# Binder mutations against an Actinomycetes helix-turn-helix transcriptional regulator

The target is a helix-turn-helix transcriptional regulator from Actinomycetes.

Target sequence: MSQPHRADSLPSPAADASPRPPERLWRELVGEQLRGIRQSRGDTLRDVADRASVSPQYLSEIERGFKEPSSEILAAIAASLDRTLLDLTTGVADRLEASGASTRGQVSLAA

Starting minibinder sequence: SDDDEDDEDDEKKYKKIIKYLFDKGPEAILKLLEKLPGSDVLAKVLYRIAAKYYREAKKKGPKDKNYRKSVLVLVFLAFFFPEYYDKVMRLVAQ

Predicted structure:
């Protein structure tokens, strides 16, 4: 039995789907953007990390939202992806708008 | 009745510059941030103006010209001034 016999009160999991903490959301959006650019270019973690003078493990942690690197390191990683800080910032803004405007984040073009 | 007019003068100067550059586009704001990378007064005024534009554009809808511009400028601010991460995320992600 993975559930209680009779729950006197069960909080609904859907009712507790609150937004992530701002700092965690920031790290995740930045990491997702970097990973998306890297994958779209066909670069490996090693290729990008070597060009940015960071370890592949550190880059992987950044892409997964586990690390919050300085703006200098982020700019170096973006440059390794042939992107400017403006390009990175634009992509983060796009992801942020999708995250805040829609719960699903995908296309709402049902028509 | 306040004697903090020196801060008020800097804020007025930055307000004029930021409003002008906002009309030019987010890249112009990025260039301003690159030239003044430690100005706490710049950051405060930029956040105040960009947040105001964001709130106004949000009421009009995401197709408004200033909606995307304001989001981009707020994200630029967070990149250059990490103490604004929480404010920016709370404003835009909610």
């Amino acid at each position: 039995m993975s559930q209680p016999h009779r729950a006197d009160s069960l909080p609904s999991p859907a009712a507790d789907a609150s937004p992530r903490p701002p700092e965690r959301l920031w790290r995740e959006l930045v990491g997702e953007q970097l990973r998306g650019i890297r994958q779209s270019r066909g670069d490996t973690l090693r290729d990008v990390a070597d060009r940015a003078s960071v370890s592949p493990q550190y880059l992987s942690e950044i892409e997964r939202g586990f690390k919050e690197p300085s703006s200098e390191i982020l700019a170096a990683i973006a440059a390794s992806l042939d992107r400017t800080l403006l390009d990175l910032t634009t992509g983060v803004a796009d992801r942020l708008e999708a995250s805040g405007a829609s719960t699903r984040g995908q296309v709402s073009l049902a028509a | 009745s306040d004697d903090d007019e020196d801060d008020e003068d800097d804020e007025k100067k930055y307000k004029k510059i930021i409003k002008y550059l906002f009309d030019k586009g987010p890249e112009a704001i990025l260039k301003l941030l690159e030239k003044l990378p430690g100005s706490d007064v710049l950051a405060k005024v930029l956040y105040r103006i960009a947040a105001k534009y964001y709130r106004e554009a949000k009421k009009k809808g995401p197709k408004d010209k200033n909606y995307r511009k304001s989001v981009l400028v707020l994200v630029f601010l967070a990149f250059f001034f990490p103490e604004y991460y929480d404010k920016v995320m709370r404003l835009v992600a909610q």

The structures and binding effects below, however plausible, are computed rather than measured.

## Trial 1

Problem: The starting design is the first template, meaning the best design so far. Does its R68Y, L72W variant gain or lose affinity for the target?

Solution: It loses predicted affinity, so the template stays. On binder helix 4, Arg68 forms a salt bridge with target Asp94, and Leu72 rests against target Thr89, Thr90 and Ala93. The variant cannot be placed reliably on the target. Two bulky aromatics may crowd this helical surface, but neither mutation is tested alone.

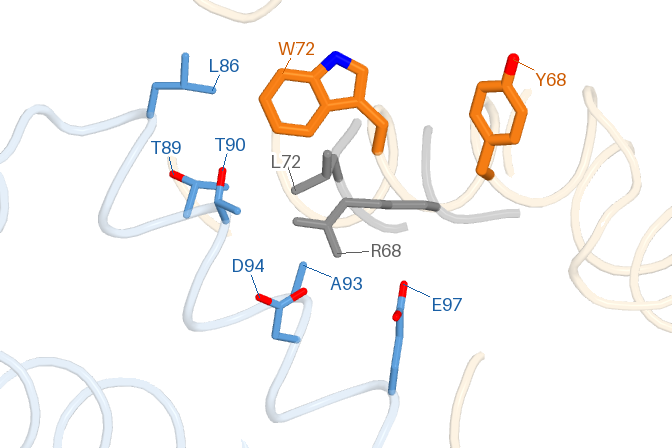
R68Y and L72W laid onto the template's pose near target Thr89, Thr90, Ala93 and Asp94, with old side chains gray, new ones orange and target residues blue. In every panel, a dashed line is a polar contact in that particular model; a bond that most other predictions lack is treated as absent in the text.

## Trial 2

Problem: Characterise the effect of R68H with V71Y on binding to the target.

Solution: Unfavourable: predicted binding suffers, and both mutations are dropped. In the template, binder Arg68 pairs with target Asp94, while binder Val71 sits against target Ala93 and Leu96. No dependable bound structure emerges for the variant. Histidine is shorter than arginine and mostly uncharged, and tyrosine may be too large for the valine's place; either could contribute.

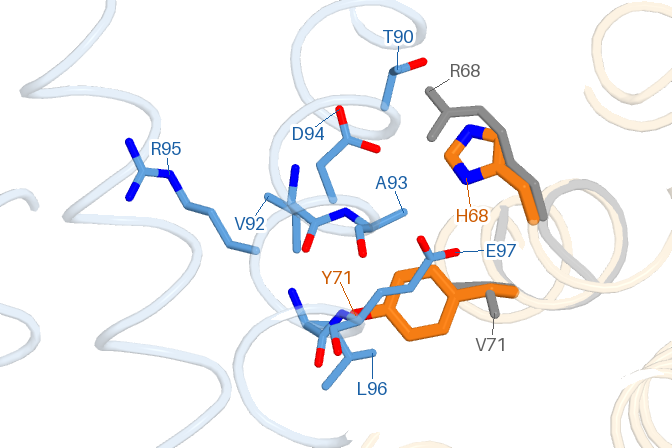
R68H and V71Y laid onto the template's pose near target Ala93, Asp94 and Leu96.

## Trial 3

Problem: Is F79E an upgrade?

Solution: No, it is a predicted downgrade, and the template stands. Binder Phe79, on helix 4, nestles among target Trp26, Leu85, Leu88, Thr89 and Val92. The variant's placement is uncertain, but glutamate probably fares poorly because it removes a broad nonpolar surface and brings a charge that is costly to bury in this largely hydrophobic patch.

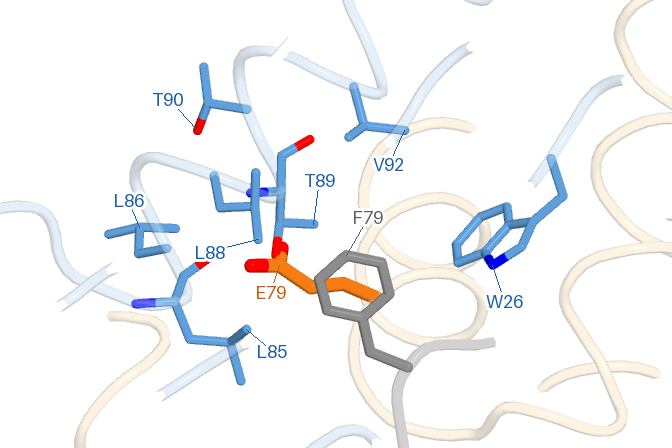
F79E laid onto the template's pose among target Trp26, Leu85, Leu88, Thr89 and Val92.

## Trial 4

Problem: Does R68K reduce the binder's affinity for the target?

Solution: No, predicted affinity stays about as it is, and the template keeps Arg68. Lysine gives up the salt bridge to target Asp94 and lies against target Glu97. The binder shifts: its Met89 trades target Pro22 and Trp26 for Leu29, and its Leu72 leaves target Ala93. That particular salt bridge therefore seems dispensable, at least when the side chain remains long and positive.

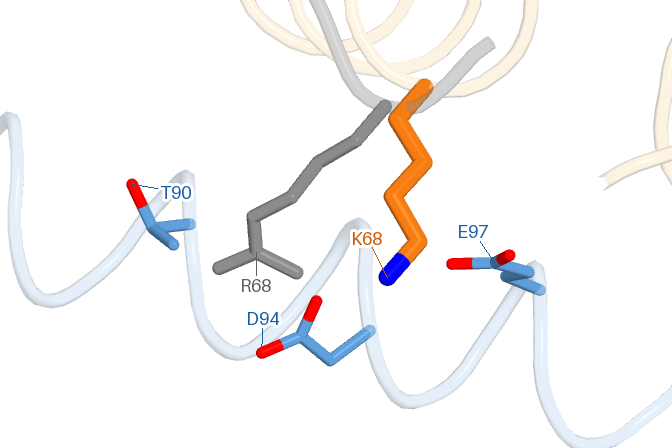
R68K beside target Thr90, Asp94 and Glu97.

## Trial 5

Problem: Could L30S with R68Y boost binding to the target?

Solution: No, the pair is expected to reduce binding and is not kept. Binder Leu30, on helix 2, touches target Leu86, and binder Arg68 bridges to target Asp94. The variant has no trustworthy pose from which to read new contacts. Serine offers less nonpolar surface and tyrosine removes a positive charge, so either mutation could be responsible.

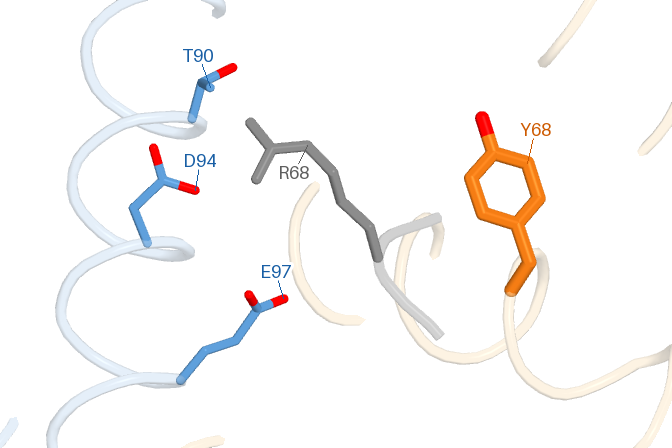
R68Y laid onto the template's pose near target Thr90, Asp94 and Glu97.

## Trial 6

Problem: Does G38K reduce how well the binder holds onto the target?

Solution: No, the predicted hold becomes far firmer, and G38K enters the template. Binder position 38 lies in a loop, where neither the glycine nor the lysine makes a consistent target contact in this comparison. The contacts thus leave the gain unexplained. Lysine might restrict the loop's flexibility or attract acidic target residues from a distance.

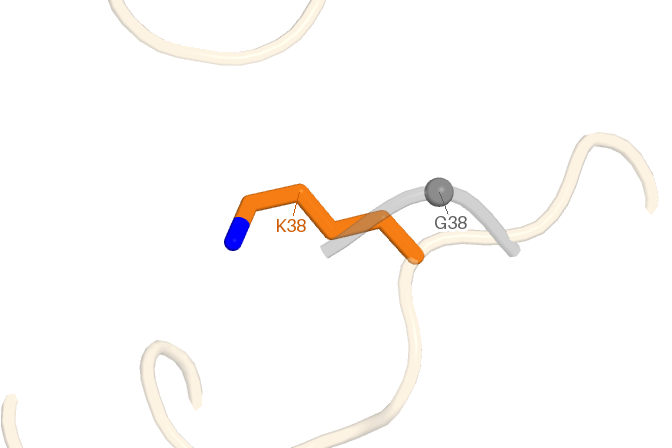
G38K, with the old binder laid onto the new pose and no target residue near enough to draw.

## Trial 7

Problem: Decide whether the M89E variant gains or loses affinity for the target.

Solution: It loses a great deal of predicted affinity, so the template keeps Met89. This residue on binder helix 5 lies against target Pro22 and Trp26, and glutamate touches the same pair. Pressing a carboxylate against those nonpolar rings probably costs it favourable interactions with water. Binder Tyr85 also loses contact with target Glu23, and although binder Asp86 is no longer near that like charge, any relief appears insufficient.

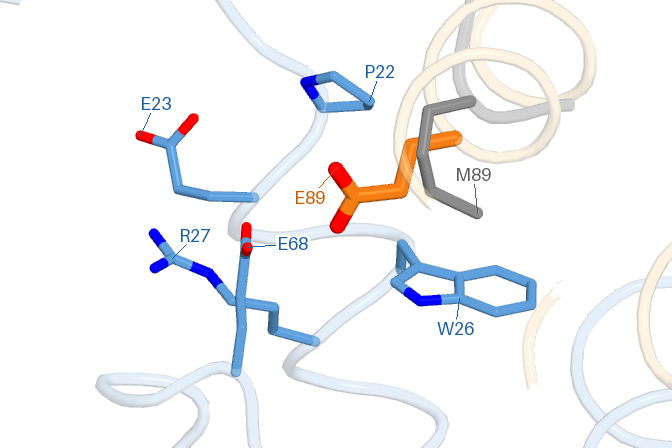
M89E with target Pro22, Glu23 and Trp26.

## Trial 8

Problem: Characterise the effect of R68Y with V75L on binding.

Solution: Strongly unfavourable: predicted binding suffers greatly, and the template is unchanged. Binder Arg68 forms salt bridges with target Asp94 and Glu97 in this template, while binder Val75 fits among target Trp26, Thr89, Val92 and Ala93. The variant finds no reliable binding arrangement. Leucine may overfill the valine's space, but its effect cannot be separated from that of replacing the arginine.

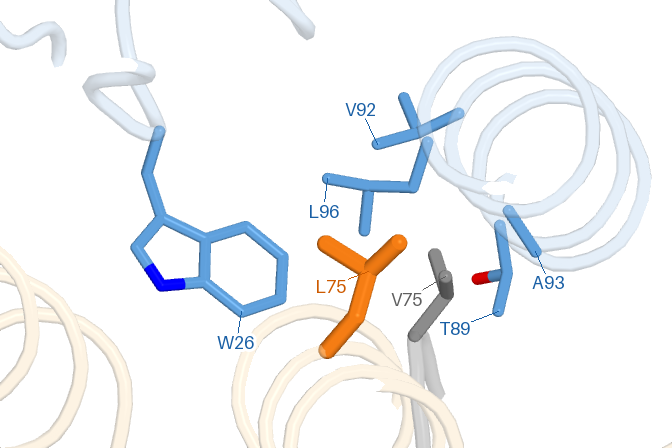
V75L among target Trp26, Thr89, Val92 and Ala93.

## Trial 9

Problem: Is V71L with F76L an upgrade?

Solution: Yes, it is a predicted upgrade, and both helix 4 mutations join the template. Binder Leu71 touches target Ala93 and Glu97, as the valine does, while binder position 76 moves from target Leu86 to Thr89.

The pose shifts as well. Binder Pro26 and Glu27 reach target Leu86, and binder Leu72 meets target Thr89 as binder Leu30 leaves it. Binder Tyr67 and Arg68 stop packing against target Glu97. The leucines may let the helices settle together more comfortably, though neither can be credited alone.

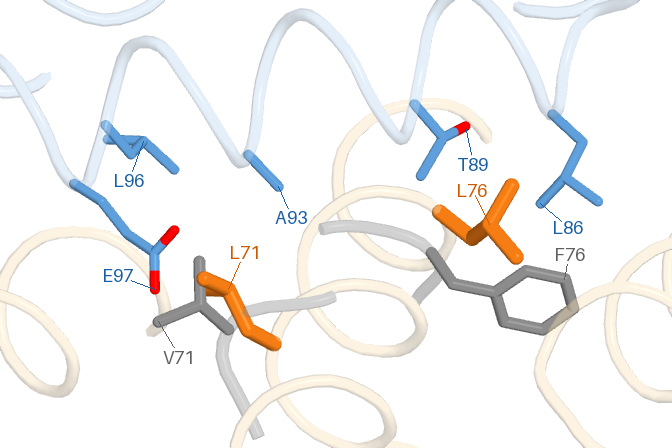
V71L and F76L facing target Leu86, Thr89, Ala93 and Glu97.

## Trial 10

Problem: Does V92A reduce the binder's affinity for the target?

Solution: No, it leaves computed affinity about the same, and the template retains valine. On helix 5, binder Val92 touches target Ala101, whereas the alanine touches target Leu96. Exchanging one small nonpolar contact for another plausibly evens out.

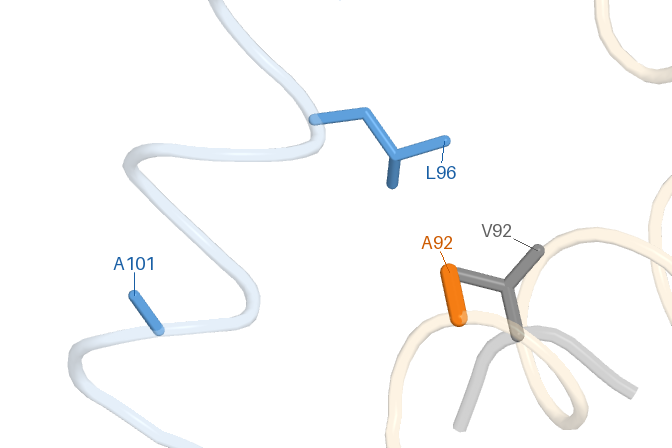
V92A near target Leu96 and Ala101.

## Trial 11

Problem: Could Y85A boost binding to the target?

Solution: Yes, it is predicted to boost binding, and it is carried forward. Binder Tyr85, on helix 5, contacts target Trp26 and Glu68. Alanine keeps only the Trp26 contact, and binder Pro26 parts from target Leu86. These losses do not explain the improvement, but a methyl group may sit more easily beside the tryptophan than a bulky ring does.

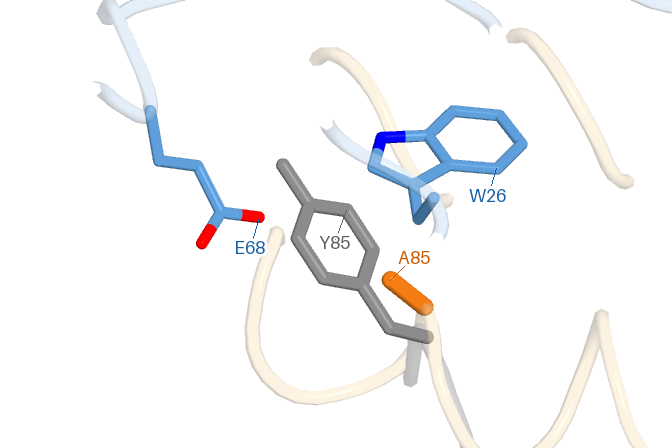
Y85A beside target Trp26 and Glu68.

## Trial 12

Problem: Does L30S with F80A loosen the binder's hold on the target?

Solution: Yes, the modelled hold is reduced, and neither mutation is kept. Binder Leu30 only grazes target Leu85 and Leu86, and serine makes no lasting contact. Binder Phe80, on helix 4, lies against target Ser71 and Leu85, whereas alanine just brushes Ser71. Binder Pro82 also loses target Glu68, although binder Leu72 gains target Ala93. Removing the phenyl ring may be the larger cost, but the pair does not isolate it.

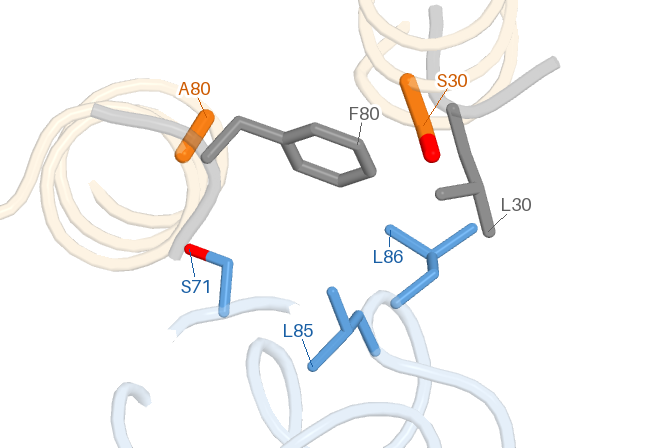
L30S and F80A near target Ser71, Leu85 and Leu86.

## Trial 13

Problem: Say whether the F79Y, A85G variant gains or loses affinity for the target.

Solution: It loses predicted affinity, so the template stays. Binder Phe79 contacts target Trp26, Leu74, Leu85, Leu88, Thr89 and Val92. Tyrosine keeps all but Val92 and adds hydrogen bonds to the backbone of target Leu88 and Thr89. Binder Gly85 scarcely reaches target Trp26, where alanine rests, and binder Met89 loses target Leu25.

The new hydrogen bonds may not repay the cost of burying a hydroxyl, and glycine may weaken both the packing and helix 5. Either mutation could account for the decline.

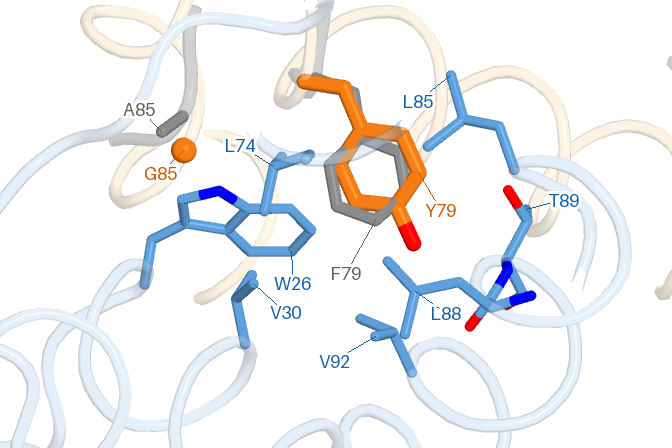
F79Y and A85G with target Trp26, Leu74, Leu88, Thr89 and Val92.

## Trial 14

Problem: Characterise the effect of F79S with A93Y on binding.

Solution: Unfavourable: computed binding suffers, and both are set aside. Where binder Phe79 fills the hydrophobic patch, serine only skims target Trp26, Ser71, Leu74 and Thr89. On helix 5, binder Ala93 has no regular partner, while tyrosine reaches target Leu96 and Ala101. Binder Tyr67 gains a hydrogen bond to target Ser102, and binder Leu72 loses target Thr89. The added contacts probably cannot make up for the vacated patch.

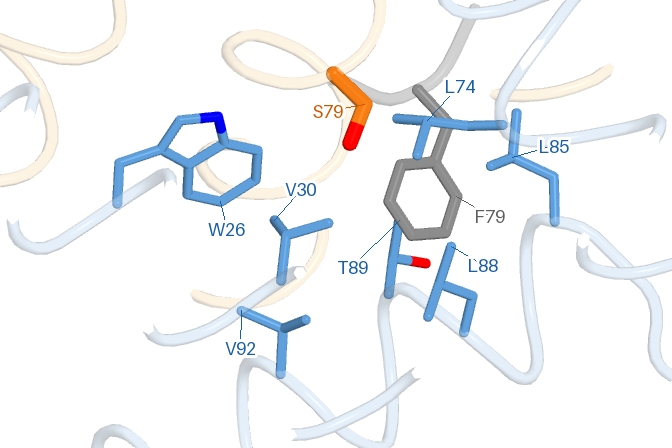
F79S among target Trp26, Leu74, Leu85, Leu88 and Thr89.

## Trial 15

Problem: Is K38R an upgrade?

Solution: No, it is predicted to be more of a sidegrade, and lysine stays. In the current template, binder Lys38 reaches from its loop to form a hydrogen bond with target Ser71 and a salt bridge with target Glu72. Arginine makes the same interactions, suggesting that either long, positive side chain suits this site.

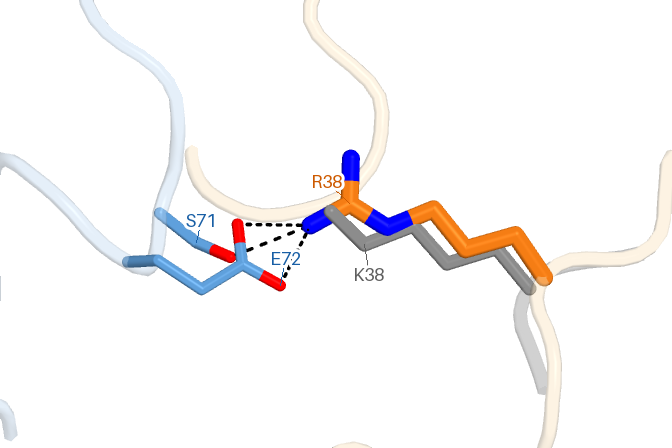
K38R beside target Ser71 and Glu72.

## Trial 16

Problem: Does E27D with L72K reduce the binder's affinity for the target?

Solution: No, predicted affinity is about unchanged, and the template is retained. On helix 2, binder Asp27 touches target Leu86 just as glutamate does. Binder Lys72 keeps leucine's contact with target Thr89 and adds Thr90, while binder Leu71 moves from target Glu97 to Leu96. Lysine's hydrocarbon stem may stand in for leucine while its charge stays in water.

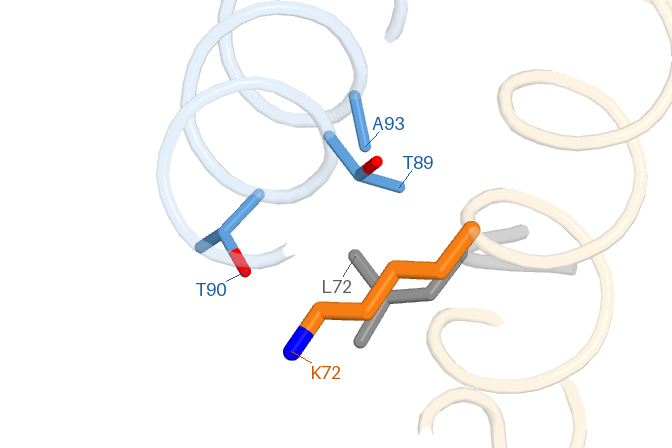
L72K near target Thr89, Thr90 and Ala93.

## The best design and what the target wants

The best design is the variant from trial 11, carrying G38K, V71L, F76L and Y85A. It is predicted to bind far better than the start, and its interface is modelled with confidence.

Final sequence: SDDDEDDEDDEKKYKKIIKYLFDKGPEAILKLLEKLPKSDVLAKVLYRIAAKYYREAKKKGPKDKNYRKSLLVLVLLAFFFPEYADKVMRLVAQ

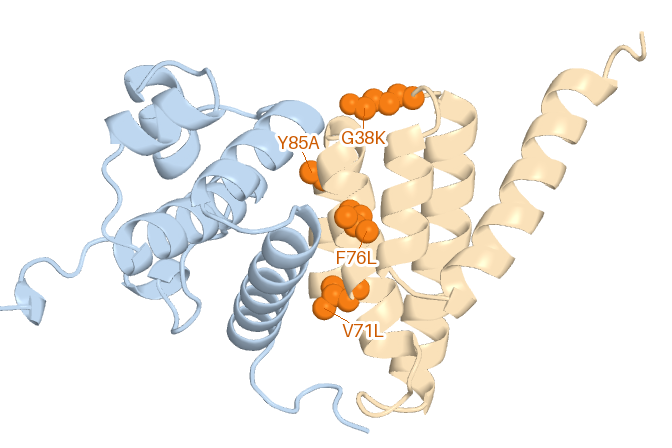
The whole final complex, with the target pale blue, the binder pale orange and the side chains that differ from the start as orange spheres.

The predictions favour a nonpolar core on binder helix 4. Binder Phe79 fills the patch formed by target Trp26, Leu74, Leu85, Leu88, Thr89 and Val92, supported by binder Val75, Ala78 and Phe80. Leucines at binder positions 71 and 76 are favoured as a pair. On helix 5, a small alanine at 85 and a flexible, nonpolar methionine at 89 complete the packing around target Trp26.

Around this core, the predictions favour long, positive side chains: lysine or arginine at binder position 38, facing target Ser71 and Glu72, and at binder position 68, near target Asp94 and Glu97. Binder positions 27, 72 and 92 appear to allow some variation.

The clearest things to avoid are glutamates at binder positions 79 and 89. With less certainty, because the mutations come in pairs, the predictions also disfavour serine or tyrosine at binder position 79, aromatic rings at 68, 71 and 72, leucine at 75, serine at 30, alanine at 80 and glycine at 85.